Designing a nanobody against a Nocardia EndoU protein

The target is an EndoU domain-containing protein from Nocardia, possibly a single domain of the full protein. The site combines a helix face, partly greasy and partly acidic, with neighbouring strands and loops. The binder is a nanobody of 120 residues.

Target: MPNKTEFPDTDDWEDDKIIDRIVDVAKNPDQPPVLQDNGNWKVNGTRNGVQIEVIVAPDGSVVTGYPIGGEGVVRNDANGDPIK

Starting nanobody: EVQLVESGGGLVQPGGSLRLSCTTSTSISVFNTVGWYRQAPGKQRELVASITSSGSTDYADSMKGRFTISRDNARNTVFLEMNNLTTEDTAVYYCNARLAIGGDSSLDYWGQGTQVTVSS

Predicted starting complex, target first:
Amino acid sequence: MPNKTEFPDTDDWEDDKIIDRIVDVAKNPDQPPVLQDNGNWKVNGTRNGVQIEVIVAPDGSVVTGYPIGGEGVVRNDANGDPIK
Amino acid sequence: EVQLVESGGGLVQPGGSLRLSCTTSTSISVFNTVGWYRQAPGKQRELVASITSSGSTDYADSMKGRFTISRDNARNTVFLEMNNLTTEDTAVYYCNARLAIGGDSSLDYWGQGTQVTVSS
């Protein structure tokens, strides 16, 4: 998938783990939240070797969460090919 | 484990109303989209209504004006108010909770379904 990242495909990153860690980053970010132009908050945290970015609405609900780097994360270039 | 439990289905006469509820075992606010799908015998599962964490709603065309989706984050519950029901609304209604997790990937959780039967 072009310019996309994916969580590791391992037992340590099964669905329940992904959602738990996204929620934990939303509540306990590693750095101060950054306000986006659209009014949502961007927060970041590293969990189990993966840097996670979470977008949070003003009421505290999660909009999305995705990996931006780390162990086992697959990054893809503009052509959709994995960056090694 | 995330679990979704539907309730409120049953038998109702044409023109009647029902309110479906779906309660999640995890805080509902962690899902960017929750909603209702239905499947009648011999047909494909189809979207009925969805609501985002920001409150934006989406309804299938045939449900507009008759059905209302809402969410109660404090009770971890999503509701579907169904009015002016017809026999064509007879189906199993499924709750869905979704979180986009990057790329084209999402986490999707489904309930076991609740039967709605519209009959004289």

All structures here are predicted, and every outcome is computed from those structures rather than measured. Numbering runs sequentially along each chain and follows no antibody scheme.

At the start, the nanobody's CDR1 rests on target Ile19, Val23 and Ser61 to Val63. Its CDR3 meets the helix, touches target Met1 and Phe7, and hydrogen-bonds through its backbone to target Thr64 and Gly65. Each mutant is built from, and compared with, the best design so far, called the template.

1. As for I101L, the nanobody is predicted to bind about as well as before. In CDR3, Ile101 lies against target Phe7 and Ile18, whereas leucine only grazes these and their neighbours. An aliphatic side chain of the same size seems acceptable in this hydrophobic spot, but brings no gain. The template keeps isoleucine.

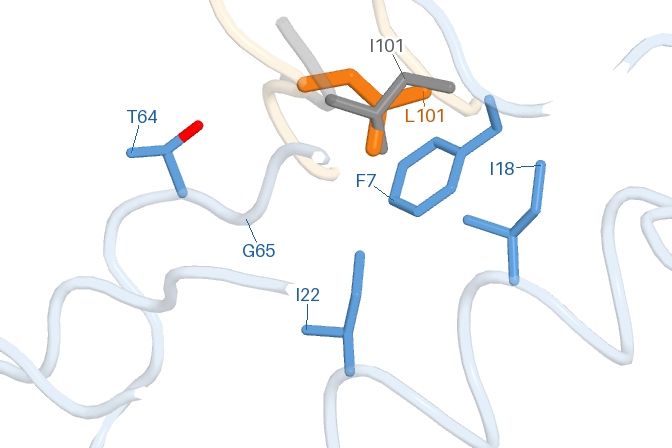
I101L beside target Phe7, Ile18 and Ile22, with the old side chain gray, the new one orange and target residues blue. Each close-up shows one of several predicted models, with close polar atoms joined by dashes; the discussion ignores those that don't recur across predictions.

2. Carrying Y109W, the modelled complex appears far more stable than the template. Tyr109 of CDR3 offers a hydrogen bond to target Asp16. Tryptophan keeps that bond and also lies against target Asp15 and Ile19. The larger indole probably covers more of the helix while still supplying a donor for the carboxylate. Although some contacts elsewhere loosen, this mutant becomes the template.

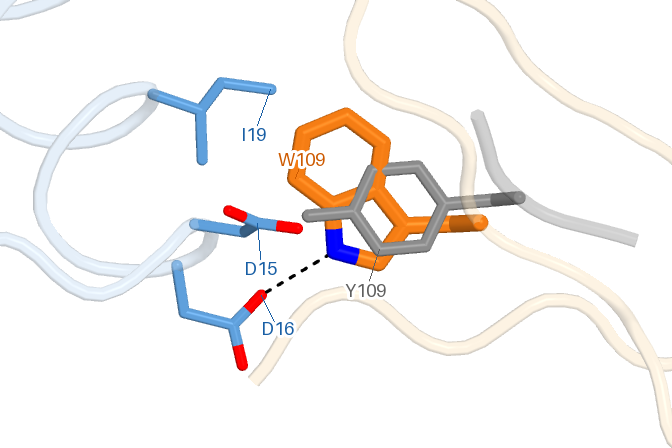
Y109W with target Asp15, Asp16 and Ile19.

3. Against the target, the V30D/A100Y mutant is predicted to perform better than the template. In CDR1, Val30 touches target Ile19, Val23 and Val62, while aspartate retains only Val23. In CDR3, Tyr100 keeps alanine's backbone hydrogen bonds to target Thr64 and Gly65 but loses its packing against Thr64. Binder Asn32 gains hydrogen bonds to the backbone of target Val62 and Val63, which may explain the improvement. Neither mutation can be credited alone, and both are carried forward.

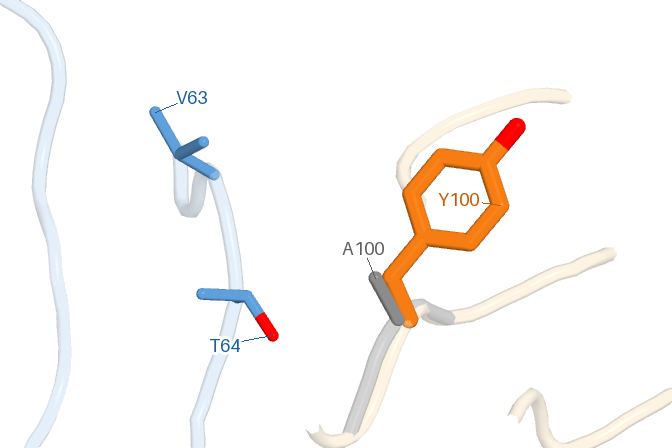
A100Y with target Val63 and Thr64.

4. With I101E/G103Q, binding drops sharply, per the model. In the template's CDR3, Ile101 now only skims the patch around target Phe7 and Ile18, and Gly103 brushes target Lys4. The mutant cannot be placed reliably, so its contacts are unknown. A charge in a hydrophobic patch is a plausible cause, though the loss of glycine may also matter.

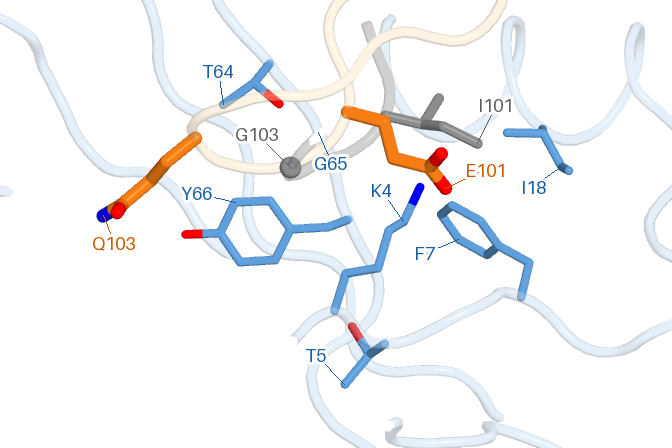
I101E/G103Q with target Lys4, Phe7, Ile18 and Tyr66.

5. The computed outcome of S53G is a complex of essentially unchanged stability. Ser53 in CDR2 makes only glancing contact with target Ser61, and glycine sits just as loosely by Ser61 and Asp59. This side chain appears to contribute little, and the template stands.

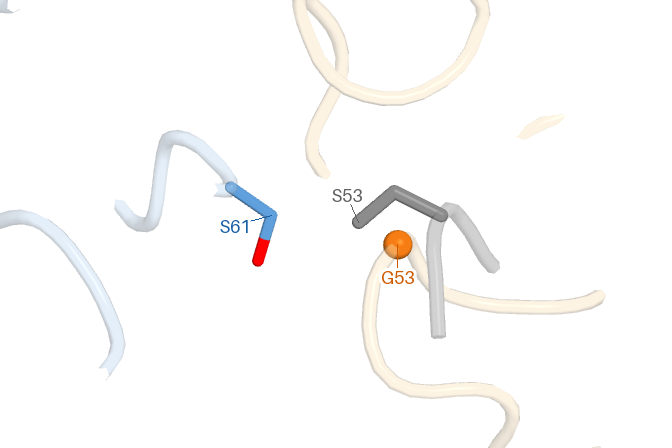
S53G with target Ser61.

6. Model output for G102R shows greatly impaired binding. Gly102 in CDR3 hydrogen-bonds through its backbone to target Lys4 and Thr64. Arginine loses these bonds and instead leans on target Tyr66 and Lys4, bringing positive charges together. The backbone bond from binder Tyr100 to target Gly65 also disappears. Repulsion and a displaced loop probably both contribute.

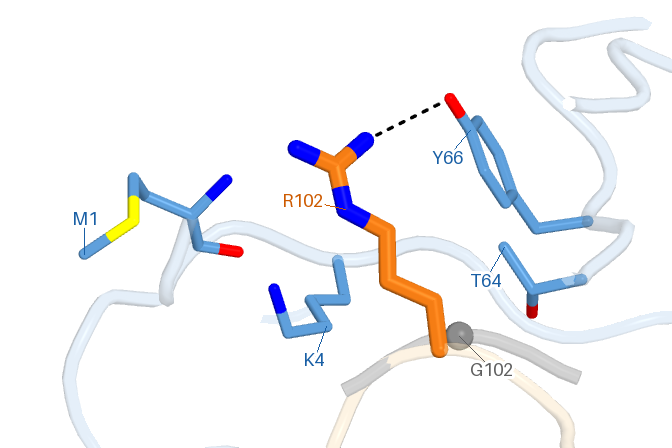
G102R with target Lys4, Thr64 and Tyr66.

7. As for I101F, the nanobody is predicted to bind far worse. Isoleucine's light contacts around target Phe7, Ile18 and Ile22 give way to a complex with no dependable arrangement. Since leucine is tolerated, hydrophobicity alone seems insufficient, and the rigid ring may be too large for the space.

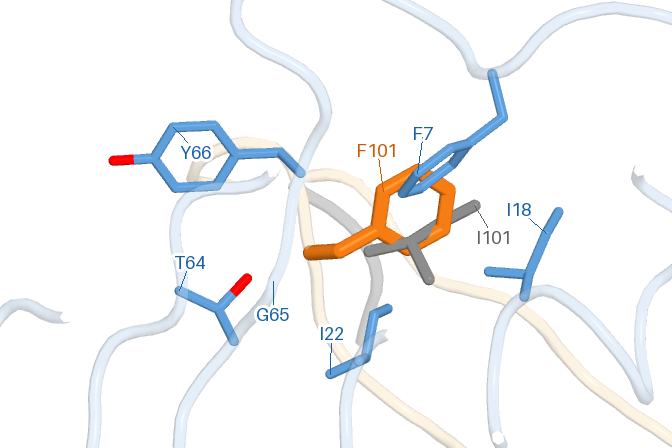
I101F with target Phe7, Ile18, Ile22 and Tyr66.

8. Carrying S105F, the modelled complex appears less stable than the template. Ser105 of CDR3 hardly reaches target Met1, while phenylalanine presses against both Met1 and Lys4. Binder Glu1 also approaches the like-charged target Asp16, but it does so in harmless mutants too. The contacts offer no clear explanation for the loss.

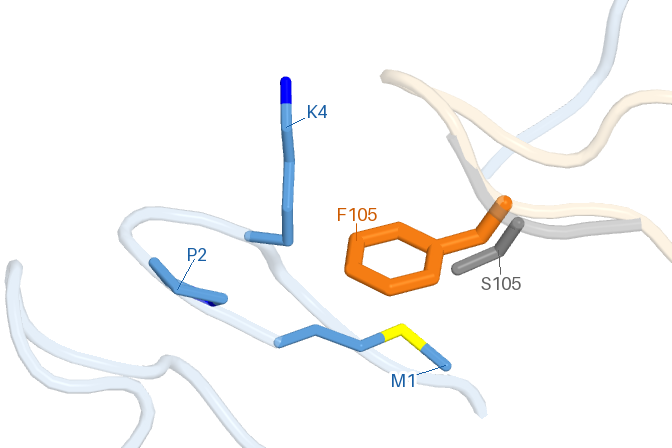
S105F with target Met1, Pro2 and Lys4.

9. Against the target, the Y100H mutant is predicted to perform on par with the template. Histidine preserves the backbone hydrogen bonds to target Thr64 and Gly65, which alanine also makes. This position therefore seems to work mainly through its main chain. Tyrosine stays.

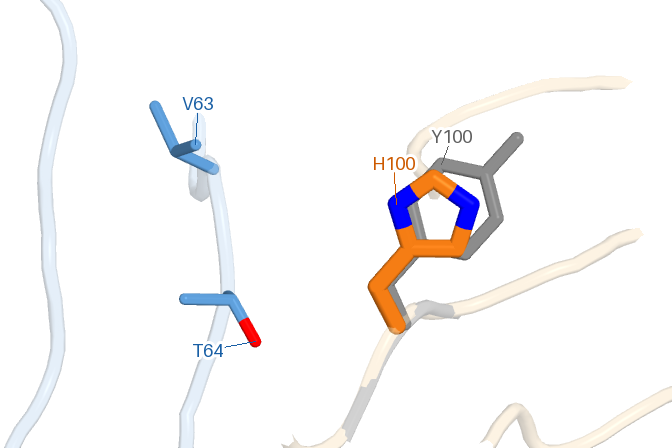
Y100H with target Val63 and Thr64.

10. With the reversion W109Y, binding falls steeply, per the model. Tyrosine still hydrogen-bonds to target Asp16 but gives up tryptophan's contact with Asp15 and Ile19. This mirrors mutant 2 and supports the inference that the indole's coverage of the helix is what sets it apart.

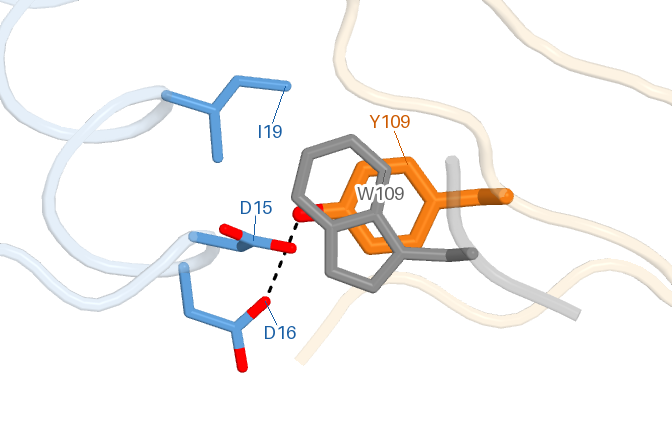
W109Y with target Asp15, Asp16 and Ile19.

11. The computed outcome of S53T is a complex about as stable as before. Threonine, like serine, only brushes target Ser61. With glycine also neutral, this CDR2 position looks peripheral, and the template is unchanged.

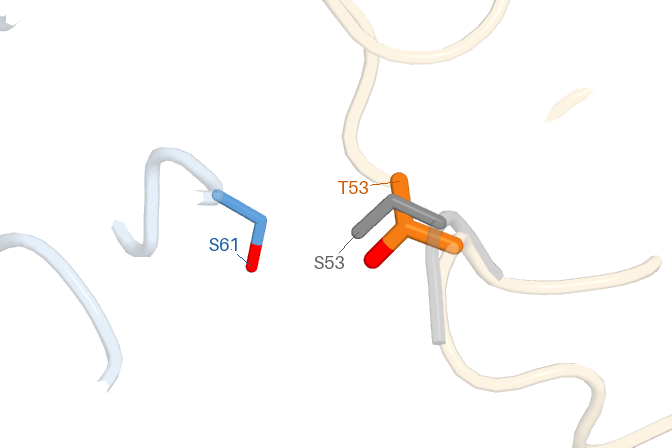
S53T with target Ser61.

12. Model output for I101E/S105Y shows severely impaired binding. The mutations replace light contacts, those of Ile101 near target Phe7 and of Ser105 near target Met1, and no trustworthy placement emerges. Glu101 is shared with mutant 4, which casts suspicion on it. However, an aromatic ring at 105 is itself unfavorable in mutant 8, so the effects cannot be separated.

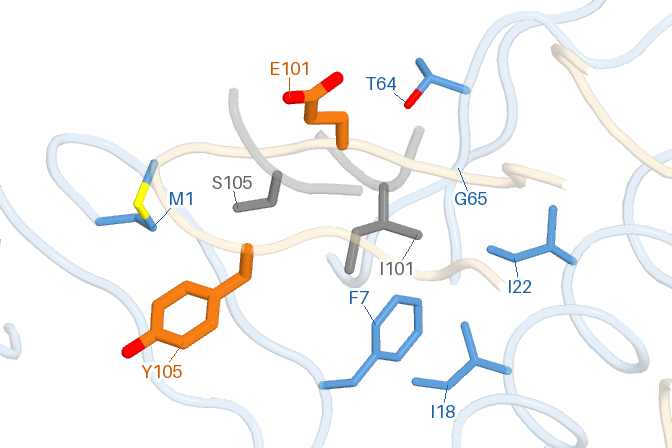
I101E/S105Y laid onto the template's pose, with target Met1, Phe7 and Ile18.

13. As for I101A/L107G, the nanobody is expected to bind far worse. In the template, Leu107 of CDR3 rests against target Asp15 and Ile18, and Ile101 also borders Ile18. With both shortened, the model finds no convincing way to seat the nanobody. Lost hydrophobic surface is a likely reason, although the share of each mutation is unknown.

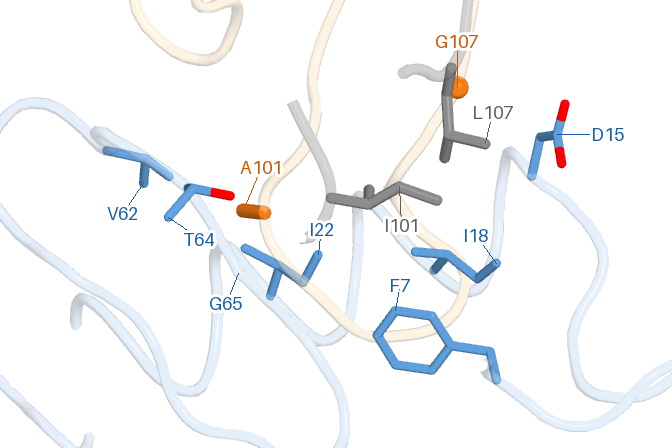
I101A/L107G laid onto the template's pose, with target Phe7, Asp15, Ile18 and Ile22.

14. Carrying G102D, the modelled complex appears less stable than the template. Aspartate keeps the backbone bond to target Lys4, lies against that residue and hydrogen-bonds to the backbone of target Thr5. Yet its bond to target Thr64 is lost, as is the one from binder Tyr100 to target Gly65. Since both charges do harm, repulsion cannot be the whole problem at 102.

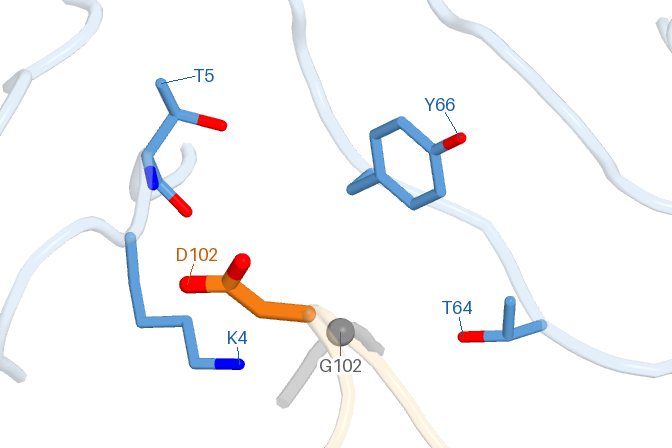
G102D with target Lys4, Thr5, Thr64 and Tyr66.

15. Against the target, the D104S/S105M mutant is predicted to perform worse than the template. Both original CDR3 residues only skim target Met1. Their replacements touch it more fully, and methionine also reaches target Glu6. As in mutant 8, extra contact with the target's N-terminus does not pay, and the contacts do not reveal why.

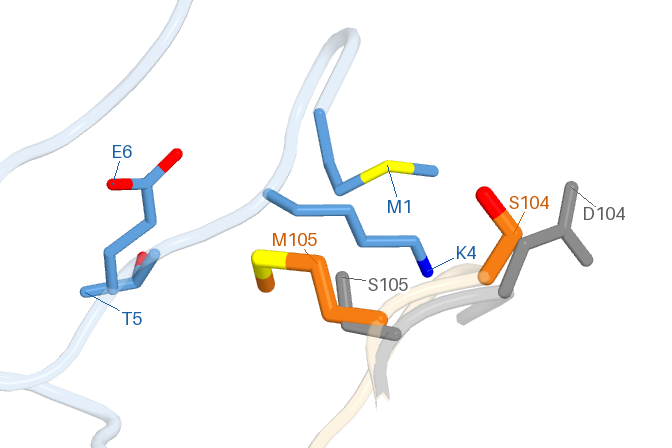
D104S/S105M with target Met1, Lys4 and Glu6.

16. With L99P, binding drops heavily, per the model. Leu99 of CDR3 sits against target Ile19, while the proline mutant has no reliable bound position. Proline shortens the side chain and restricts the backbone just ahead of the strand-binding Tyr100, and either change could be responsible.

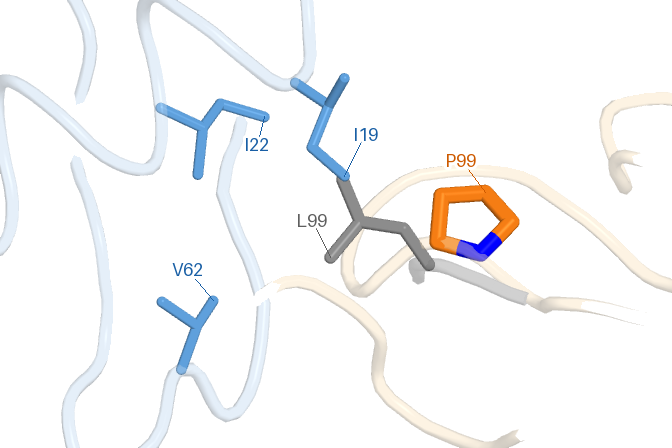
L99P laid onto the template's pose, with target Ile19, Ile22 and Val62.

17. The computed outcome of D30M is a strongly destabilized complex. Methionine keeps aspartate's contact with target Val23 and adds one with Val62, so the contacts do not account for the loss. Valine also reaches Val62 before mutant 3 replaces it. Perhaps a short polar residue suits the shape of CDR1 better, despite the hydrophobic neighbours.

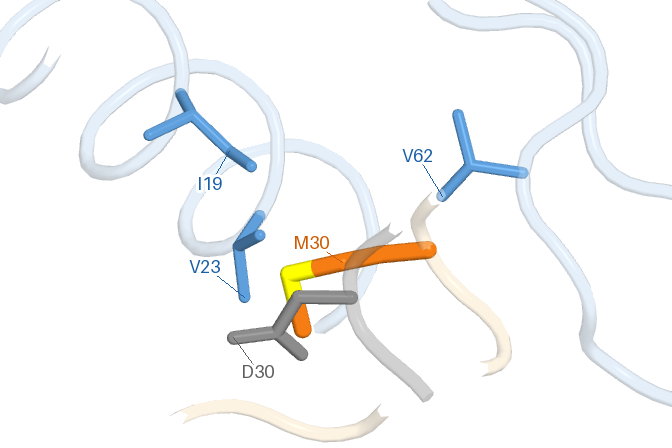
D30M with target Ile19, Val23 and Val62.

18. Model output for G102Q shows impaired binding. Glutamine retains glycine's backbone bonds to target Lys4 and Thr64, touches Lys4, Thr5 and Tyr66, and hydrogen-bonds to Thr5. Even so, binder Tyr100 again loses its bond to target Gly65. Every replacement at 102 shares this loss, suggesting that glycine lets the loop settle against the strand.

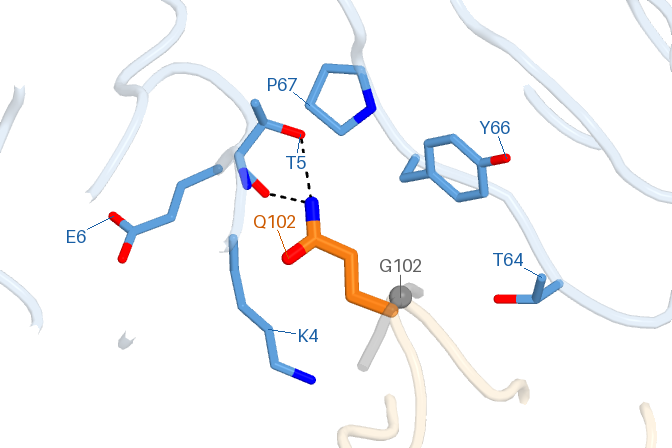
G102Q with target Lys4, Thr5, Thr64 and Tyr66.

19. As for N32S, the nanobody is predicted to bind better. Asn32 in CDR1 hydrogen-bonds to the backbone of target Val62 and Val63, and serine keeps only the bond to Val63. Meanwhile binder Ser29 regains its contact with target Ser61 and its backbone bond to Val62, and binder Ile101 settles against target Phe7. The smaller side chain may let the loops sit closer, offsetting the bonds lost from binder Val2 to target Asp16 and from binder Gly102 to target Thr64. This mutant becomes the template.

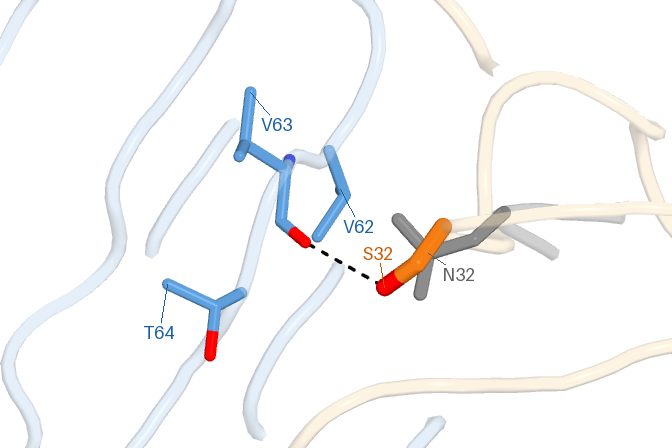
N32S with target Val62, Val63 and Thr64.

The best design overall is V30D/N32S/A100Y/Y109W. It is predicted to bind far better than the starting nanobody, and its interface is modelled with confidence.

Final nanobody: EVQLVESGGGLVQPGGSLRLSCTTSTSISDFSTVGWYRQAPGKQRELVASITSSGSTDYADSMKGRFTISRDNARNTVFLEMNNLTTEDTAVYYCNARLYIGGDSSLDWWGQGTQVTVSS

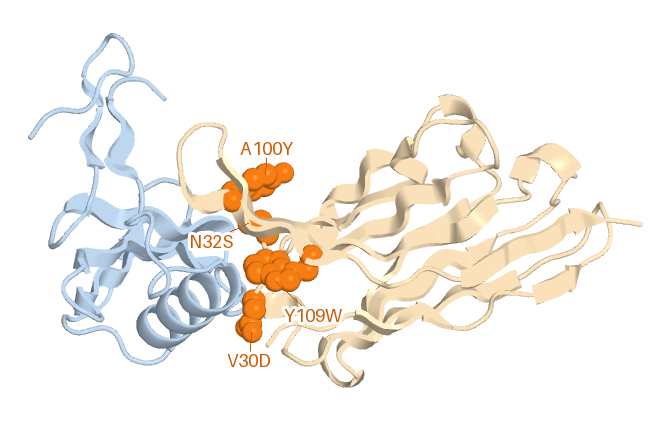
The final complex, with the target pale blue, the nanobody pale orange and the side chains that differ from the start as orange spheres.

What does this target want from a binder? On the helix, the predictions favor tryptophan at binder position 109, covering target Asp15 and Ile19 while bonding to Asp16. Binder Phe31, Leu99 and Leu107 supply further hydrophobic contact, and position 101 suits isoleucine or leucine beside target Phe7.

Along target Val62 to Gly65, the predictions favor hydrogen bonds to the backbone, made by binder Ser29, a small serine at 32 and the main chain at 100, where tyrosine and histidine serve about equally. They also favor glycine at 102 and aspartate over methionine at 30, while position 53 accepts any of the small residues tried.

The modelled results argue against proline at 99, phenylalanine at 101, the charged or polar side chains tried at 102 and bulk at 105. Glutamate at 101 and shortening 101 and 107 also look risky, though these appear only in double mutants. Throughout, added contacts count for little by themselves, and the predictions favor covering the helix while keeping the backbone paired with the strand.